Student: What is the target, and where does the binder sit on it?

Tutor: It is a TF-B3 domain-containing protein from Phaseolus vulgaris, possibly just one domain of it. The binder, an antibody Fv, covers a site of loops, strands and a helical stretch that presents tyrosines, arginines and glutamates.

Student: Here are the sequences, numbered sequentially along each chain, not by an antibody scheme.

Target: MAVIPEEIVKLSAKGLFTTVNIRGENGHVDRAFAIEFENELEEEWTLSDSQGNIHIVYYNKDILCPQIVYRWSRLSDFYGFKGDHSILFRYVGNNSFNIIKISEGS

Starting design: VH: EVQLVESGGGLVQPGGSLRLSCEASEITLSNSDMNWVRQAPGKGLEWVSIIYNGGQTRYADSVKGRFTISRDNSKNTMYLQMNSLRAEDTAVYYCARRGDDGELDFWGQGTLVTVSS VL: QSVLTQPPSVSAAPGQKVTISCSGSSSNGRTRFISWYQQLPGTAPKLLIYDNNERPSGIPDRFSGSKSGTSATLGITGLQTGDEADYYCGTILSSGLQLVFGGGTKLTVL

Predicted structure:
């Protein structure tokens, strides 16, 4: 059982934030977030950054293994990151998210 | 160059079973979203199934419960197990890789499955 | 009724241009990102256009794609007899993430 960082636990408990951990080509969505918003989340998500860029990604709606399963390479290419990384999102409703922070693994 | 080669097609009676194979070269199937697409004689393309690089699977409603997609990473080979076959399953079956934008960017040449009494 | 509707056939003379439409229905979910495939007689389909208007390497620029709302268009200029084929549009439906194809359009070069 993995230890969840305290900051992520606090943000997930508020129900407004999620983290997507990217390993390989799939994004692994915070399961607590996915469960909390199961009745509202659909497959198509809109991601916005502070510079006004818009990205569309696709969520599998599998609360046992919640993932972003399609259009990640465009996001990775756009921001120029490689390898494992985490993206902290703020959920703003209607399947829309703001990109808050990108953290790279080494 | 990328090549996808299907095999395992043939003539089978209704209610029978068949396993199709798709062997890949120049790509690693475990890192790819892989699809089966079929085309009945004289008809259009119909998506059948996907296995995502993470191992999750999805199926068209017309084949759910009868078909199972799987992958053997040691052989770089994808499979489609087809059970309870019906006449309407008669088609050329293609394996195809899905790119991250949803496009099928590489296709095999297909293998024919005929379901007939 | 198909989620993506294409005309069953189009025709034009060598050297001319032709367009093939692909119309989505709002009642069947969103059709945001369209791909196009060419199927020459007796062969497997080949990708021509993805992400509405992008060409993969090796596809000449006389093939083009565009999209406005739920309607997408494949354009082919400088028609050649070797362009005679069936053409399919495809998309991933936002609901259920199922891949769907249009019914196909037979292009005849007369």

How should I read the results?

Tutor: The structures and outcomes are all computed, and no experiment supports them.

Student: The first round is light-chain S95K, in CDR-L3. What happens?

Tutor: It is predicted to boost binding and becomes the current lead. Serine and lysine both only graze the target's Glu43, so the contacts don't explain the gain. Longer-range attraction between opposite charges may contribute.

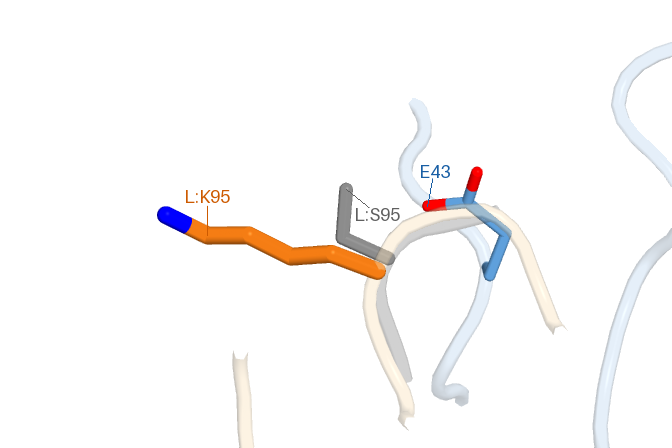
Light-chain S95K near target Glu43, with the old side chain gray, the new one orange and the target's residues blue. In every panel, a dashed line is a polar contact in that particular model; only those that persist from model to model count as bonds in the text.

Student: What about light-chain I92L, in the same loop?

Tutor: This replacement is predicted to stabilize the complex, and it is kept. Isoleucine rests against the target's Tyr70, while leucine, branching farther from the backbone, also reaches Tyr58. That may help in this setting, although heavy-chain Asp101 stops packing against target Arg74.

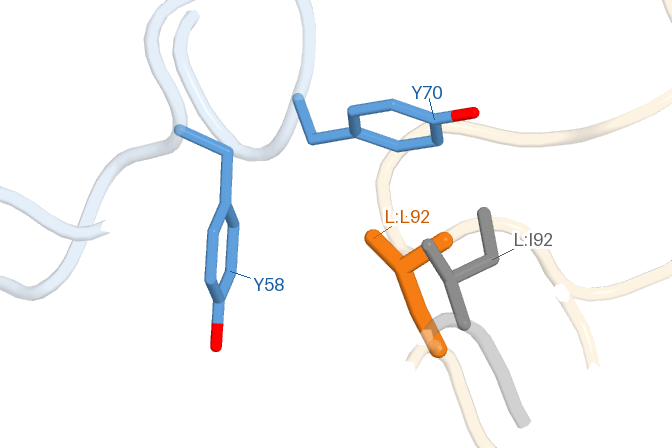
Light-chain I92L with target Tyr58 and Tyr70.

Student: How does heavy-chain D100Y, in CDR-H3, fare?

Tutor: It is predicted to be very harmful, so the current lead stands. The aspartate hydrogen-bonds to the target's backbone at Arg71, Ser73 and Arg74. With tyrosine, no reliable binding arrangement emerges. A small carboxylate suits the exposed backbone amides at the start of a helix, and a bulky ring probably cannot stand in for it.

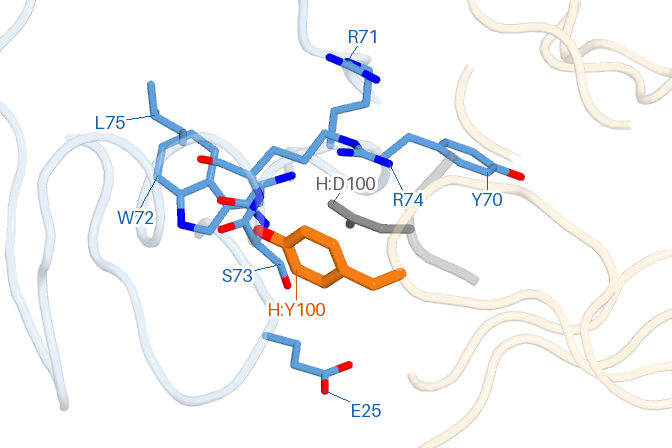
Heavy-chain D100Y, laid onto the earlier pose, with target Arg71, Trp72, Ser73 and Arg74.

Student: And light-chain D51W, in CDR-L2?

Tutor: Binding is predicted to diminish sharply, and the aspartate stays. It forms salt bridges with the target's Arg71 and Arg74, whereas the tryptophan variant cannot be placed with confidence. Tryptophan removes the charge and adds bulk, and this round cannot separate those effects.

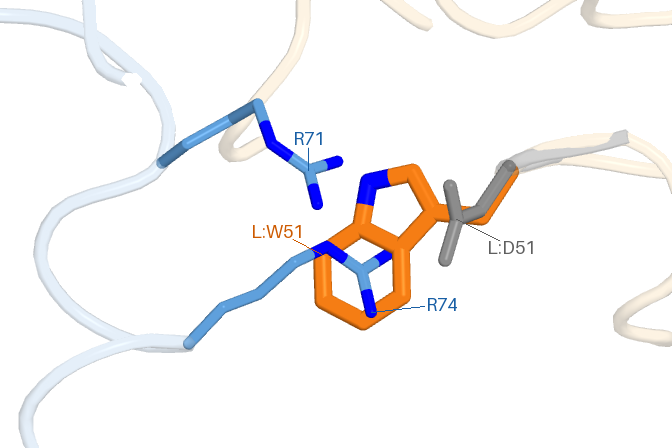
Light-chain D51W, laid onto the earlier pose, with target Arg71 and Arg74.

Student: What comes of heavy-chain N53S and G54S in CDR-H2, together with R98K in CDR-H3?

Tutor: The combination is predicted to be helpful, and all three enter the current lead. Ser53 gives up the asparagine's hydrogen bond to target Asn26. Ser54 settles against target Cys65, where glycine had no lasting contact. Lys98, like the arginine, hydrogen-bonds to the target's Val69 backbone and leans on Tyr70.

Elsewhere, heavy-chain Gln56 shifts its hydrogen bond with target Asn60 to that residue's backbone, and heavy-chain Asp100 gains one to the backbone of target Trp72. No single replacement can take the credit.

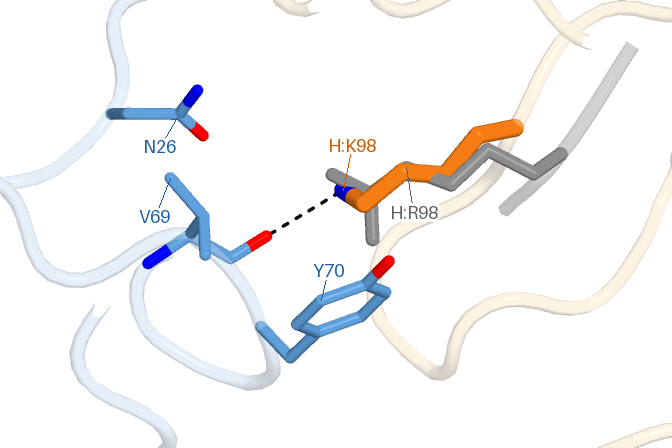
Heavy-chain R98K with target Asn26, Val69 and Tyr70.

Student: What does light-chain L97Q, in CDR-L3, do?

Tutor: It is predicted to destabilize the complex severely and is dropped. Leucine lies against the target's Glu43, Tyr58 and Tyr70, while the glutamine variant has no dependable pose. A polar amide is probably a poor substitute for hydrocarbon against those rings.

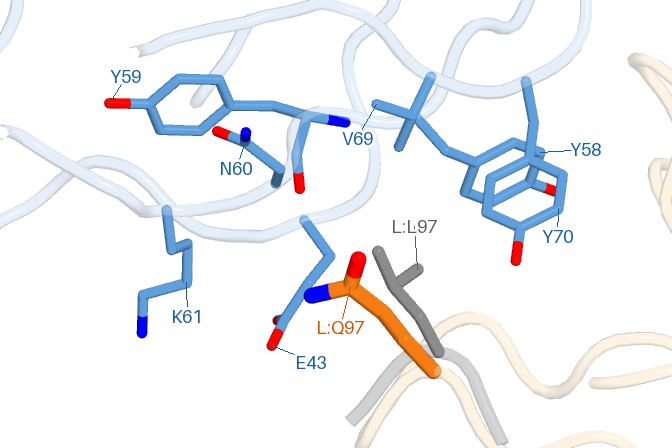
Light-chain L97Q, laid onto the earlier pose, with target Glu43, Tyr58 and Tyr70.

Student: And heavy-chain G102L, in CDR-H3?

Tutor: This one is predicted to diminish binding, so glycine remains. Leucine packs against target Tyr70, which glycine only brushes. However, heavy-chain Asp100 loses its packing on target Arg71 and hydrogen bonds to the backbone of Arg71 and Trp72. The added bulk seems to disturb the loop at a cost greater than the new contact repays.

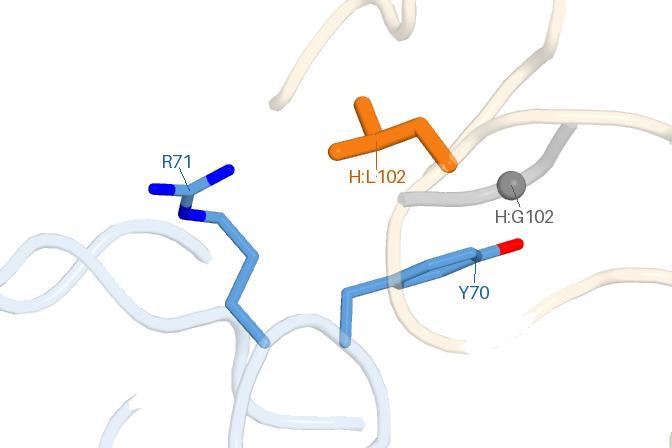
Heavy-chain G102L with target Tyr70 and Arg71.

Student: How about light-chain R32K, in CDR-L1?

Tutor: It is predicted to be harmless but no improvement, and the current lead is unchanged. Arginine forms a salt bridge with target Glu44 and touches Ile56, while lysine makes no persistent contact. Light-chain Ser94 picks up a hydrogen bond to Glu44, which may compensate.

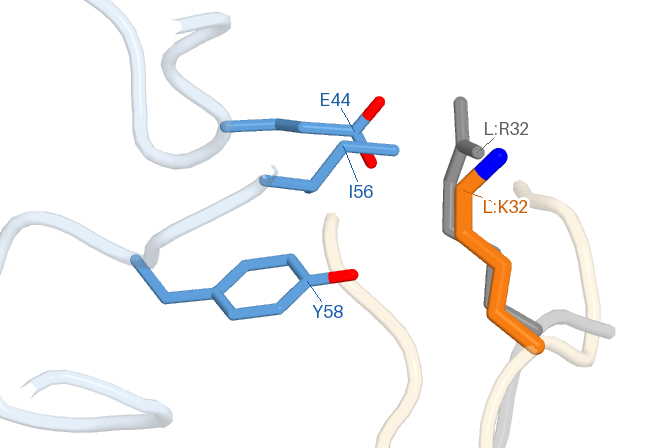
Light-chain R32K with target Glu44, Ile56 and Tyr58.

Student: What if heavy-chain S54N comes with light-chain S94N and G96Y?

Tutor: Together they are predicted to be very harmful, and none is kept. In the current lead, Ser54 touches target Cys65, Ser94 touches target Tyr58, and Gly96 has a backbone hydrogen bond to target Glu43. The variant's placement is too uncertain to give new contacts. Each side chain grows, so crowding is plausible, but the cause is not isolated.

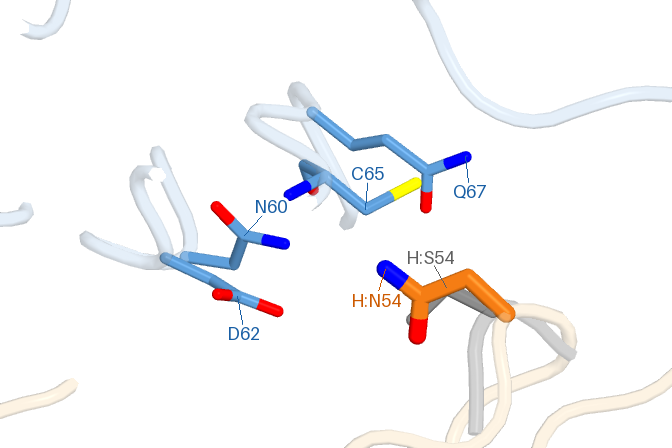
Heavy-chain S54N, laid onto the earlier pose, with target Asn60, Asp62, Cys65 and Gln67.

Student: What happens with light-chain D51N?

Tutor: Predicted binding stays about level, and the current lead keeps aspartate. Asparagine loses the salt bridges but hydrogen-bonds to target Arg71 and still lies against Arg74, which gains a salt bridge from light-chain Glu54. Heavy-chain Asp100 loses a hydrogen bond to target Ser73. Charge at position 51 appears dispensable if size and polarity are preserved, perhaps because a neighbor steps in.

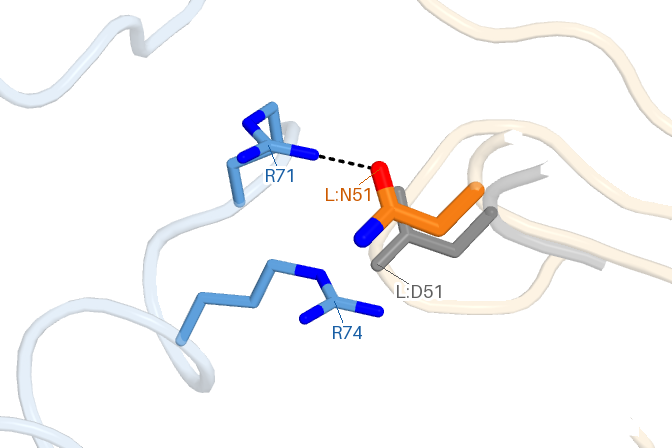
Light-chain D51N with target Arg71 and Arg74.

Student: And light-chain L92I, which restores the starting residue?

Tutor: The reversal is predicted to be harmless, with no gain, so leucine stays. Isoleucine keeps the contact with target Tyr70 and loses Tyr58. Leucine's earlier advantage may therefore depend on the rest of the design, and its extra reach does not look essential.

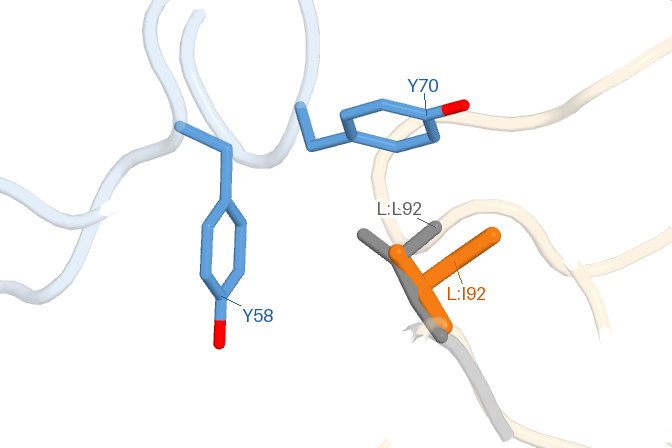
Light-chain L92I with target Tyr58 and Tyr70.

Student: How does light-chain D51R fare?

Tutor: Arginine is predicted to destabilize the complex greatly and is set aside. No trustworthy pose remains. Where aspartate pairs with the target's Arg71 and Arg74, a long, positive side chain would probably repel and crowd them.

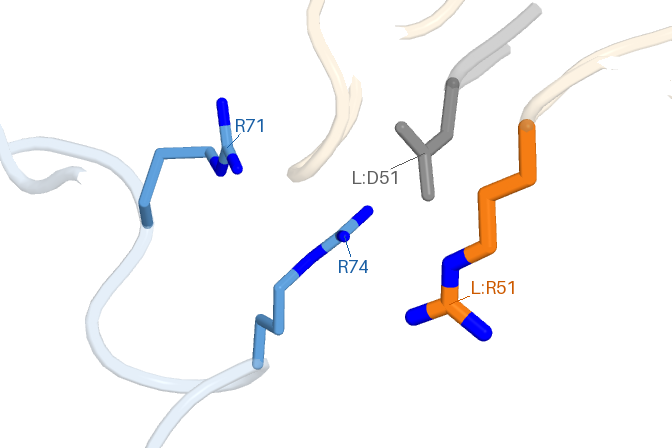
Light-chain D51R with target Arg71 and Arg74.

Student: What about light-chain R32I, L92S and L97M together?

Tutor: They are predicted to diminish binding steeply, and the current lead holds. Ile32 trades the target's Glu44 and Ile56 for Tyr58 and Tyr70, losing the salt bridge. Ser92 adds a hydrogen bond to target Tyr70, but it, Met97 and light-chain Ser94 all lose contact with Tyr58. The backbone bond from light-chain Gly96 to target Glu43 also goes. This suggests that CDR-L3 sits less snugly, though no one replacement can be blamed.

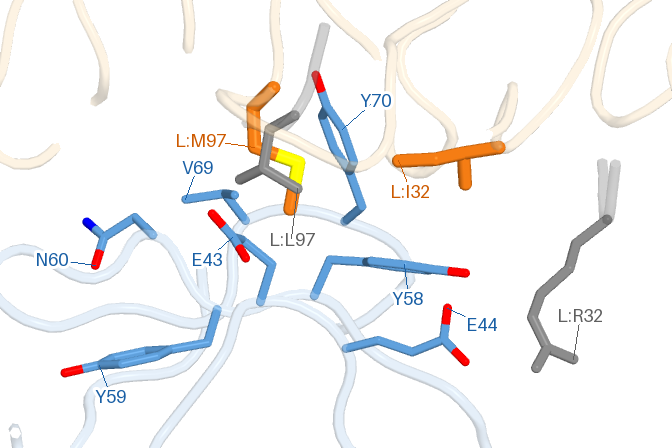
Light-chain L97M and R32I with target Glu43, Glu44, Tyr58 and Tyr70.

Student: And heavy-chain D33P and I50V with light-chain F33Y?

Tutor: This set is predicted to be very harmful and is not carried forward. In CDR-H1, proline exchanges the aspartate's hydrogen bond to target Asn26 for contact with Tyr70. In CDR-H2, valine loses isoleucine's faint touch on that ring. In CDR-L1, tyrosine meets target Tyr58 and Arg71 as phenylalanine does.

Heavy-chain Lys98 also loses its bond to the target's Val69 backbone, and light-chain Leu92 parts from target Tyr58. Rigid proline might reshape its loop, but the three effects cannot be untangled.

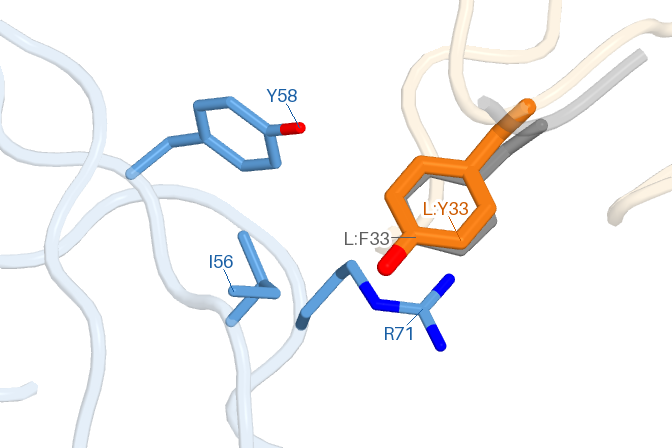
Light-chain F33Y with target Ile56, Tyr58 and Arg71.

Student: What does light-chain D51V do?

Tutor: Valine is predicted to diminish binding greatly, with no convincing pose, so aspartate stays. Valine is small, but its branched, nonpolar side chain can neither salt-bridge nor hydrogen-bond to target Arg71 and Arg74. Taken with tryptophan, arginine and asparagine, it suggests that this position needs to be both compact and polar.

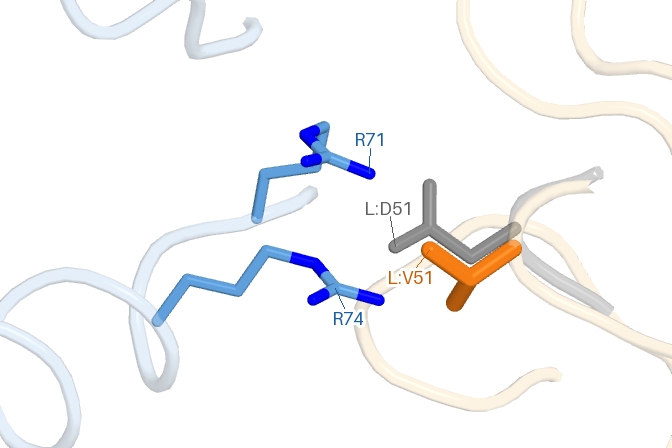
Light-chain D51V, laid onto the earlier pose, with target Arg71 and Arg74.

Student: How about light-chain G96I?

Tutor: It is predicted to destabilize the complex strongly and is discarded. Glycine has a backbone hydrogen bond to target Glu43, and the isoleucine variant cannot be positioned reliably. CDR-L3 may need glycine's flexibility or small size here, which would also fit the round containing G96Y.

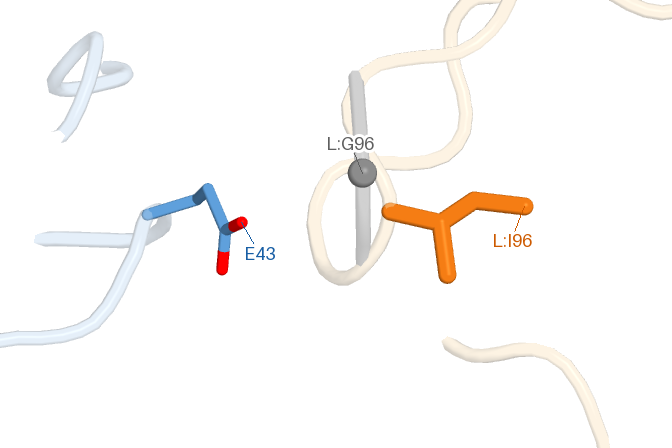
Light-chain G96I, laid onto the earlier pose, with target Glu43.

Student: And light-chain L97R?

Tutor: That replacement is predicted to be very harmful, so leucine remains against the target's Glu43, Tyr58 and Tyr70. Although arginine could in principle pair with Glu43, no credible pose appears. As with glutamine, losing a hydrophobic fit against the tyrosines is the likely cost.

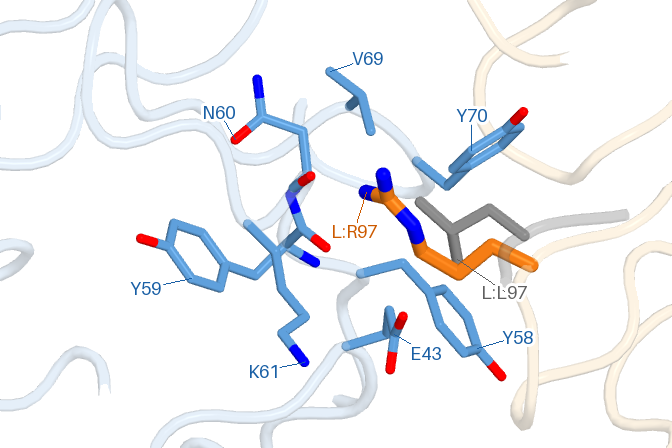
Light-chain L97R, laid onto the earlier pose, with target Glu43, Tyr58 and Tyr70.

Student: Where does that leave the design?

Tutor: The best overall carries light-chain S95K and I92L with heavy-chain N53S, G54S and R98K. Together they are predicted to boost binding greatly over the start, and the interface is modelled with confidence.

Final design: VH: EVQLVESGGGLVQPGGSLRLSCEASEITLSNSDMNWVRQAPGKGLEWVSIIYSSGQTRYADSVKGRFTISRDNSKNTMYLQMNSLRAEDTAVYYCARKGDDGELDFWGQGTLVTVSS VL: QSVLTQPPSVSAAPGQKVTISCSGSSSNGRTRFISWYQQLPGTAPKLLIYDNNERPSGIPDRFSGSKSGTSATLGITGLQTGDEADYYCGTLLSKGLQLVFGGGTKLTVL

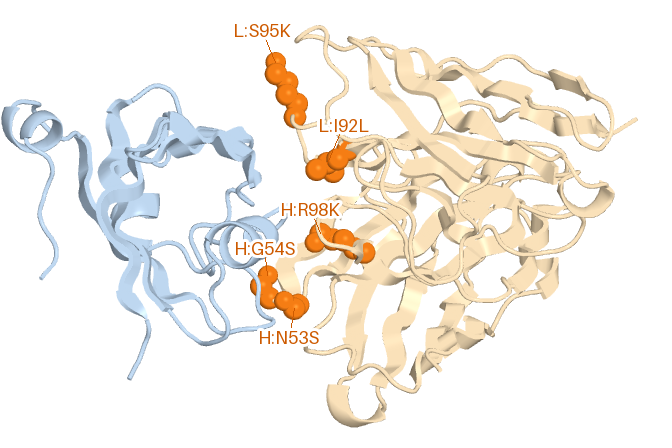
The whole final complex, with the target pale blue, the binder pale orange and side chains that differ from the start as orange spheres.

Student: So what does this target want from a binder?

Tutor: Around the target's Arg71 to Arg74, the predictions favor compact polar residues: heavy-chain Asp100 for the backbone, heavy-chain Asp101 for the arginines, and aspartate or asparagine at light-chain 51. Against target Tyr58 and Tyr70, they favor hydrophobic packing from light-chain Leu97, Phe33 and leucine or isoleucine at 92. They also favor light-chain Lys95 and, as a group, heavy-chain Ser53, Ser54 and Lys98.

They disfavor bulky, positive or nonpolar residues at light-chain 51, polar ones at light-chain 97, tyrosine at heavy-chain 100, and large side chains in place of light-chain Gly96 or heavy-chain Gly102. An added contact seems a poor trade when it disturbs the hydrogen bonds to the target's backbone.